Review of a minibinder against a GntR-type domain from Vibrio nigripulchritudo

The binder covered a largely helical surface of its target, an HTH gntR-type domain-containing protein from Vibrio nigripulchritudo. Leucine, isoleucine and phenylalanine side chains lay there among charged and polar ones. All structures and binding effects described here were inferred by computation, and none was observed experimentally.

Target sequence: MNQKATTNISEQLFIKETVEHAIKKQRLKPGQLLLEPPLAKIFNTDRASIKRVLELLQQQGLVVKHEGRGYLVSWPECDKINPIRIALSEDMFLRDDPVFVFNE

Starting binder sequence: SEEDEILFAQLEIILIVFDALKKKAKKLGLGDDKIINQIDSMDELIEEVLEGNLPDKAEEVMEDAMKLIGKVKTKLAAAAESSHQ

Co-folded model of the target and the binder:
Amino acid sequence: MNQKATTNISEQLFIKETVEHAIKKQRLKPGQLLLEPPLAKIFNTDRASIKRVLELLQQQGLVVKHEGRGYLVSWPECDKINPIRIALSEDMFLRDDPVFVFNE
Amino acid sequence: SEEDEILFAQLEIILIVFDALKKKAKKLGLGDDKIINQIDSMDELIEEVLEGNLPDKAEEVMEDAMKLIGKVKTKLAAAAESSHQ
Repeated sequence: MNQKATTNISEQLFIKETVEHAIKKQRLKPGQLLLEPPLAKIFNTDRASIKRVLELLQQQGLVVKHEGRGYLVSWPECDKINPIRIALSEDMFLRDDPVFVFNE
Repeated sequence: SEEDEILFAQLEIILIVFDALKKKAKKLGLGDDKIINQIDSMDELIEEVLEGNLPDKAEEVMEDAMKLIGKVKTKLAAAAESSHQ
């Protein structure tokens, strides 16, 4: 059973959101190493799809390329300096509707 | 250690993958299937490893979790094809 490239795009978005969610909820911590082969196995996809996801996350500043292999989860630059900003950012990512107002 | 950090990152991602797989299974009418209980049991083992309670079992839990992901995805694919014809 095989899936086409368009299905891979949908899978790539799921993978990206899963890893992004894990990082932003701090289940994945700065300094943790993400390797392409284990991730491809977890998501049952090819290495190219995982590499593309990791490159997108790097563009967002959530991971950085590790010398020789994989990517490291990045420390958010302002987490220690701006805890209020982190709380507001977390609330925005937990909502499906970006116009939904969280009053607290 | 580096190997432990890599393993723990993978286990954290697997917990989120299992949550997504359970949601898909329920959408396909498999909410009462044994795979739901198998996922819940695996989630508990993964949490114990992440808490440091099963340090000697971390690789075994990782291997078993990977196998369960494959089993669940195969079952979900079969269920989707049956409804698709």

The 85-residue binder met this surface mainly with its first helix, supported by its third. Each mutant was built on and compared with the best design so far, called the reference. Every substitution was in the binder.

The first mutant had glutamine in place of Glu2, which formed a salt bridge with target Arg69. The prediction was no gain and no loss, so the reference stayed. Gln2 lost the bridge and only grazed target Leu33, suggesting that this charge pair at the helix's tip contributed little.

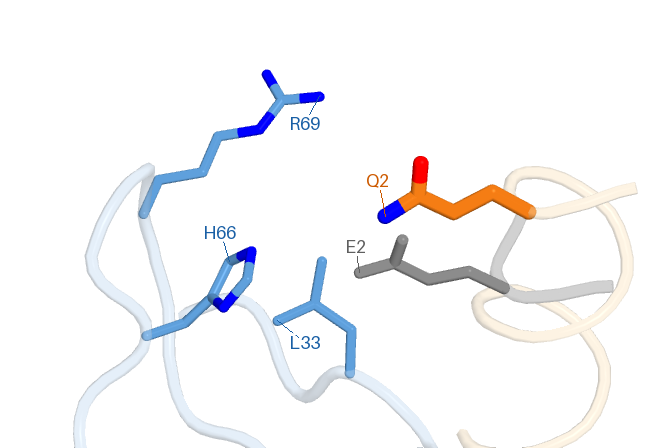
Glutamine in place of Glu2 near target Leu33 and Arg69, with the old side chain gray, the new one orange and target residues blue. Each close-up shows one of several predicted models, with close polar atoms joined by dashes; only those that persist from model to model count as bonds in the text.

Next came methionine in place of Ile6, glutamate in place of Ile14 and aspartate in place of Glu47. Ile6 had rested on target Leu33 and Leu35, Ile14 on target Ile42, and Glu47 had brushed target Arg27. With these substitutions, predicted engagement was severely impaired, and they were dropped. No reliable binding arrangement emerged. A charge facing the nonpolar target Ile42 was a plausible cause, though not an isolated one.

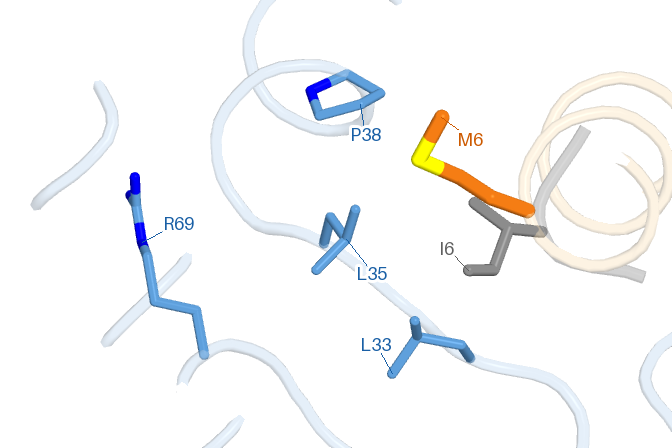
Methionine in place of Ile6, with target Leu33, Leu35, Pro38 and Arg69.

Another mutant combined tyrosine in place of Phe8, leucine in place of Gln10 and leucine in place of Ile13. Phe8 had no stable partner, Gln10 touched target Pro38 and Ile42, and Ile13 touched target Leu28 and Phe43. The set was expected to weaken binding and was discarded. Tyr8 stayed clear of the target, Leu10 added target Leu39, and Leu13 traded target Leu28 for Val19. These contacts did not explain the loss.

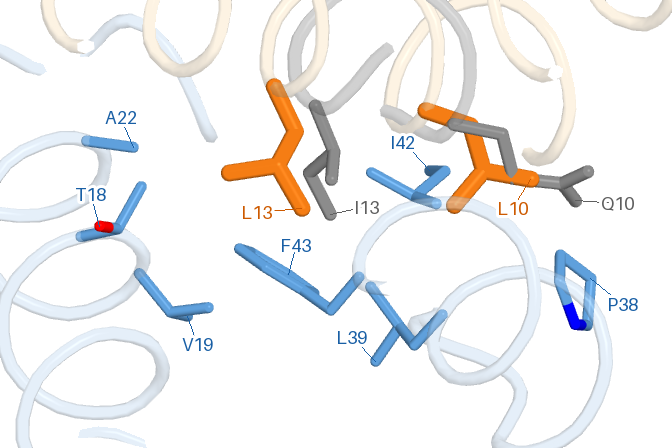
Leucine in place of both Gln10 and Ile13, with target Val19, Pro38, Leu39, Ile42 and Phe43.

Histidine in place of Gln10, the neighbor of target Pro38 and Ile42, was tried alone. The modelled interface bound far better, and this mutant became the reference. His10 kept both partners, added target Leu34, Leu35 and Leu39, and hydrogen-bonded to the backbone of target Leu35. Its ring probably suited the site by offering both a flat packing face and a polar nitrogen.

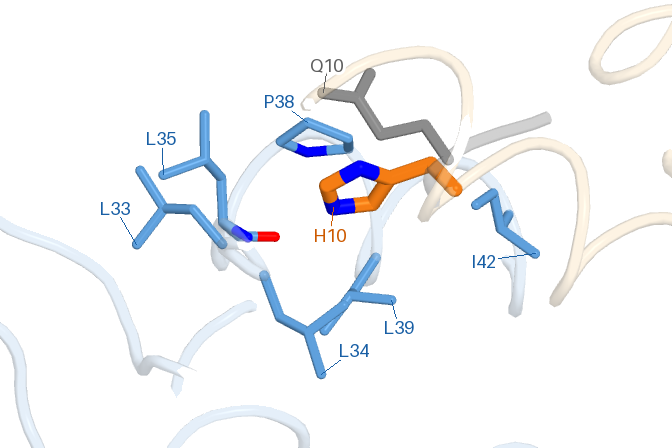
Histidine in place of Gln10, with target Leu34, Leu35, Pro38, Leu39 and Ile42.

Arginine in place of Lys24 and tyrosine in place of Leu28 changed binder positions without lasting target contacts. The computed verdict was neutral, and neither was kept. Arg24 reached target Asp97, Tyr28 found no partner, and binder Ile69 lost target Ile42. The new peripheral contact apparently brought no net benefit.

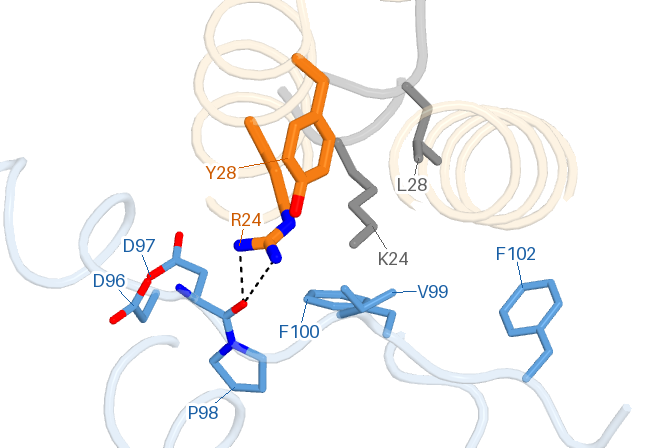
Arginine in place of Lys24 and tyrosine in place of Leu28, with target Asp96, Asp97 and Phe100.

Valine in place of Glu12, arginine in place of Ile14 and leucine in place of Ala20 came together. Glu12 had formed a salt bridge with target Arg27, while Ile14 and Ala20 had touched target Ile42 and Phe14, respectively. This was predicted to be a large setback and was dropped. The binder shifted: Val12 met target Gln32, Arg14 paired with target Glu104, Leu20 met target Phe100, and His10 lost target Leu34. The new contacts seemingly could not replace the original ones.

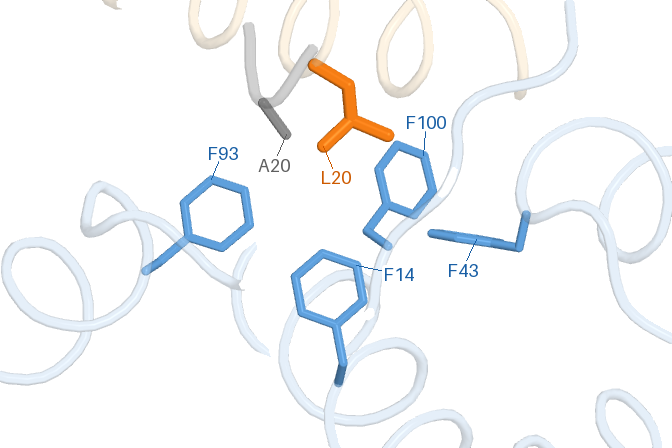
Leucine in place of Ala20, with target Phe14, Phe43, Phe93 and Phe100.

Lysine in place of Ile14 and leucine in place of Ile69 altered two residues on the face turned toward target Ile42. The mutant was computed to bind far worse and was rejected. The model found no dependable placement for it. Every charged residue tried at binder position 14 had now accompanied a large predicted loss, suggesting a need for nonpolar packing, although none was tested alone.

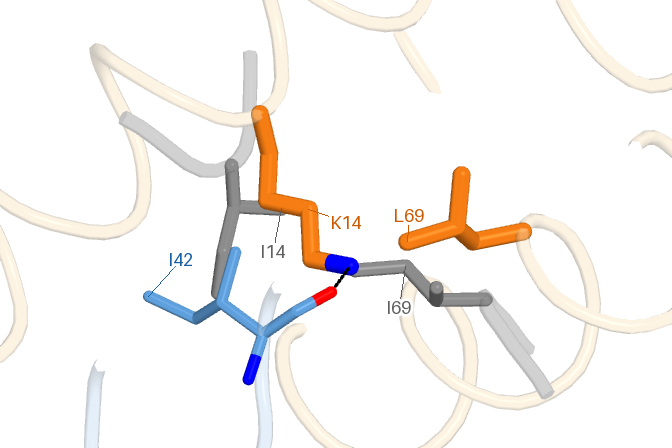
Lysine in place of Ile14 and leucine in place of Ile69, with target Ile42.

Leucine in place of Val17 was paired with arginine in place of Ala20. The old residues had touched target Phe43 and Phe14, respectively. With this pair, predicted engagement was enhanced, giving a new reference. Leu17 spanned both phenylalanines. Arg20 lay against target Phe14 and Thr18, hydrogen-bonded to the former's backbone and to the latter, and formed a salt bridge with target Glu17. Longer side chains plausibly reached more of this mixed surface, but their contributions were not separated.

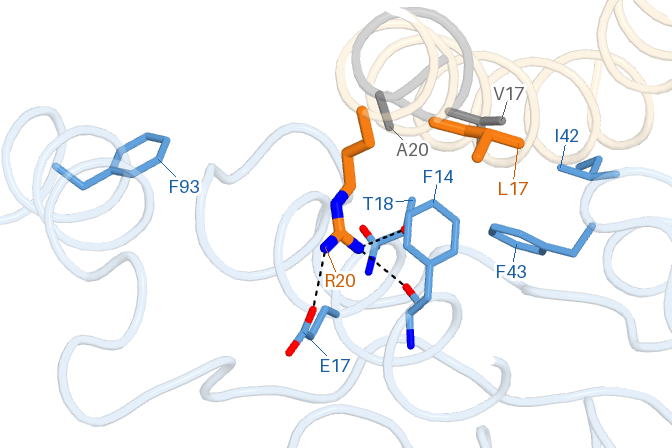
Leucine in place of Val17 and arginine in place of Ala20, with target Phe14, Glu17, Thr18 and Phe43.

Tyrosine in place of Ile6 put an aromatic ring where isoleucine had met target Leu33 and Leu35. It was expected to weaken binding and was not kept. Tyr6 held target Leu35 but exchanged Leu33 for Pro38, suggesting that the compact isoleucine fitted the two leucines better.

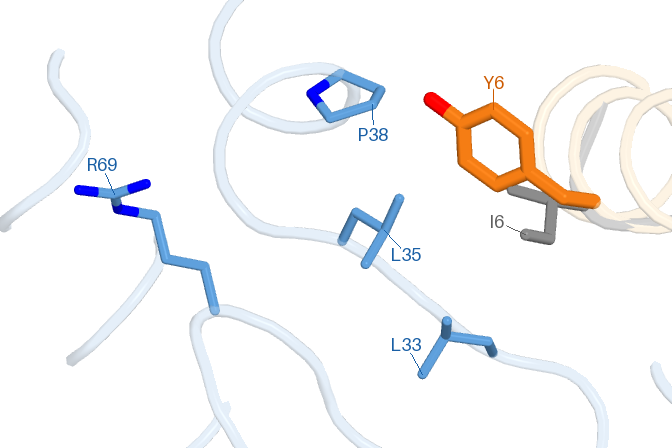
Tyrosine in place of Ile6, with target Leu33, Leu35 and Pro38.

The next mutant carried leucine in place of Glu5, methionine in place of Glu12 and valine in place of Ile69. Glu5 had grazed target Gln32, Glu12 had touched target Leu28 and paired with Arg27, and Ile69 had rested on target Ile42. The modelled interface bound worse, so the reference stood. Leu5 gained a backbone hydrogen bond to target Gln32, but Met12 packed without the salt bridge and Val69 scarcely reached target Ile42. Either loss could have mattered.

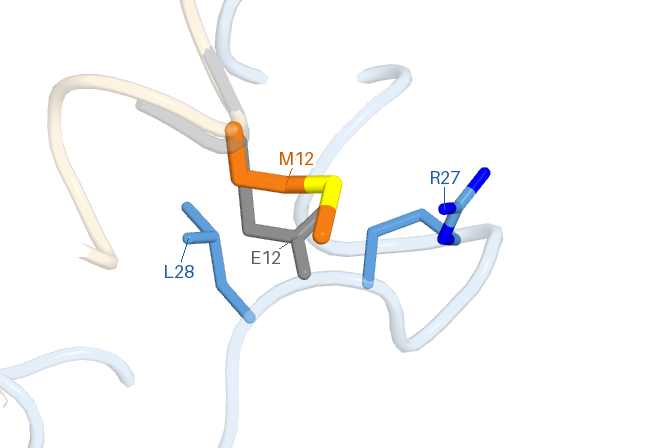
Methionine in place of Glu12, with target Arg27 and Leu28.

Isoleucine in place of Ala58 and phenylalanine in place of Met62 changed third-helix residues with no consistent target contact. The predicted verdict was neutral, and both were left behind. Phe62 reached target Ile42, apparently to little effect, while Ile58 stayed off the interface.

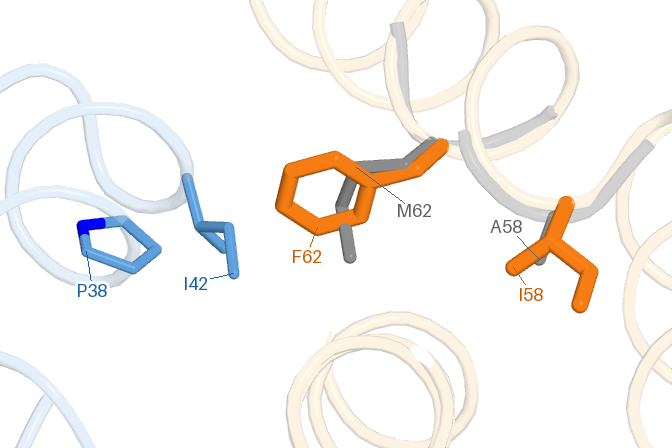
Isoleucine in place of Ala58 and phenylalanine in place of Met62, with target Pro38 and Ile42.

Phenylalanine in place of Met62 was also tried alone. It was predicted to be a wash and was not kept. Phe62 again met target Ile42, but binder Met66 lost that residue, so one contact may simply have replaced another.

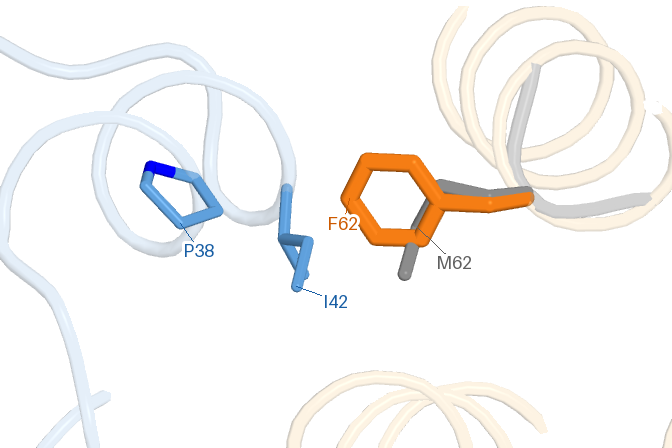
Phenylalanine in place of Met62, with target Pro38 and Ile42 and the old binder laid onto the new pose.

Methionine in place of Glu5, which skimmed target Gln32, accompanied glutamate in place of Ile6, which touched target Leu33 and Leu35. This mutant was computed to bind worse and was dropped. Met5 made a backbone hydrogen bond to target Gln32, while Glu6 retained only target Leu35. As with tyrosine, losing target Leu33 may have hurt, and a carboxylate was a poor chemical match for leucines.

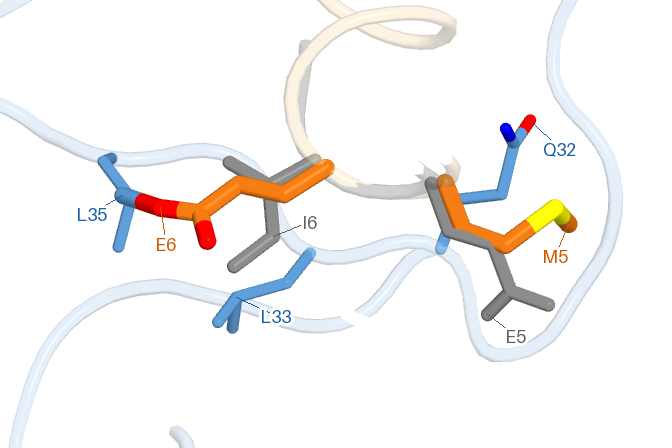
Methionine in place of Glu5 and glutamate in place of Ile6, with target Gln32, Leu33 and Leu35 and the old binder laid onto the new pose.

Threonine in place of Ile13 changed a residue that by then touched target Val19, Leu28 and Phe43. Predicted engagement was preserved, and the reference stayed. Thr13 kept only target Phe43, suggesting that a smaller branched side chain sufficed.

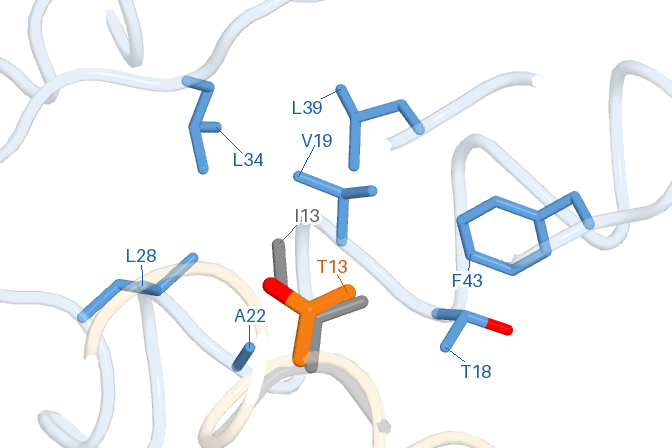
Threonine in place of Ile13, with target Val19, Leu28 and Phe43.

Valine in place of Ile13, at that same site, came with valine in place of Met66 and leucine in place of Gly70. Met66 had rested on target Lys41 and Ile42, and Gly70 had grazed target Asn44. The set was expected to strengthen binding and became the reference. Val13 kept target Leu28 and Phe43, Val66 kept both partners, and Leu70 still only grazed target Asn44. The contacts did not explain the gain. Replacing glycine might have steadied the third helix, but this was not tested separately.

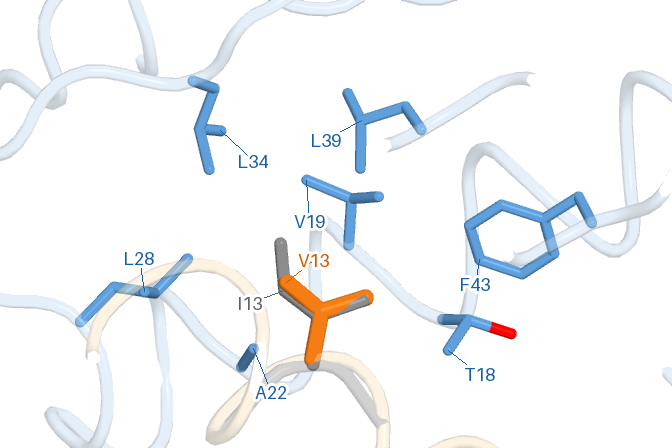
Valine in place of Ile13, with target Val19, Leu28 and Phe43.

Leucine in place of Ile46 changed a second-helix residue with no regular target partner. The modelled interface bound no differently, and the substitution was not kept. Leu46 also stayed away from the target, which probably explained the result, although binder Val13 picked up target Leu39.

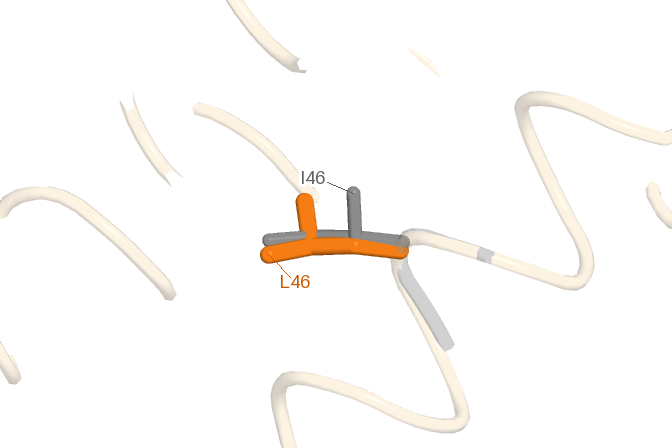
Leucine in place of Ile46, with no target residue close enough to draw.

Another mutant had valine in place of Ile16, leucine in place of Phe18 and aspartate in place of Glu63. Only Ile16 had steady partners, target Thr18, Ala22 and Arg27. The computed verdict was neutral, leaving the reference unchanged. Val16 traded target Arg27 for His21, Leu18 remained off the interface, Asp63 formed a salt bridge with target Lys41, and binder Ile69 lost target Ile42. These changes may have offset one another.

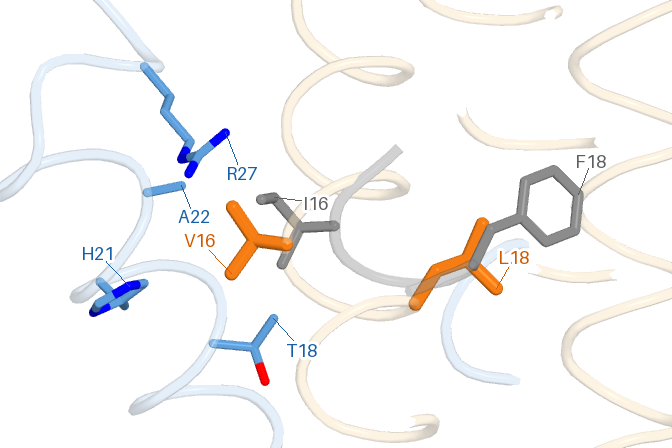
Valine in place of Ile16 and leucine in place of Phe18, with target Thr18, His21, Ala22 and Arg27.

The best design carried the substitutions His10, Val13, Leu17, Arg20, Val66 and Leu70. Its interface was modelled with confidence, and it was predicted to bind far better than the starting binder.

Final binder sequence: SEEDEILFAHLEVILILFDRLKKKAKKLGLGDDKIINQIDSMDELIEEVLEGNLPDKAEEVMEDAVKLILKVKTKLAAAAESSHQ

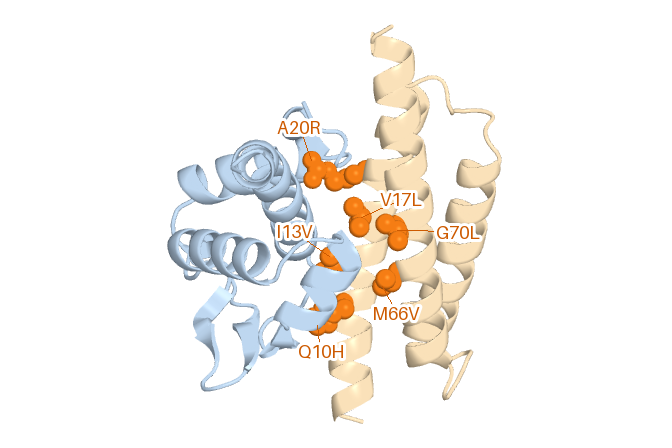
The final complex, with the target pale blue, the binder pale orange and side chains differing from the start as orange spheres.

The predictions favored a first helix with nonpolar contacts flanked by well-placed polar groups. The clearest preference was histidine at binder position 10, packing among target Leu34, Leu35, Pro38, Leu39 and Ile42 and bonding to the Leu35 backbone. They also favored isoleucine at position 6 against target Leu33 and Leu35, and the pairing of binder Leu17 and Arg20 over target Phe14, Glu17, Thr18 and Phe43. Position 13 accepted small branched side chains against target Phe43. Less directly, the results supported keeping binder Glu12 opposite target Arg27, and nonpolar residues at binder positions 14, 66 and 69 around target Ile42.

The predictions argued against tyrosine at binder position 6 and, from combined substitutions only, against charge at positions 6 and 14 or loss of the Glu12 salt bridge. Extra contacts from binder positions 24, 62 and 63 brought no predicted gain in the mutants tried.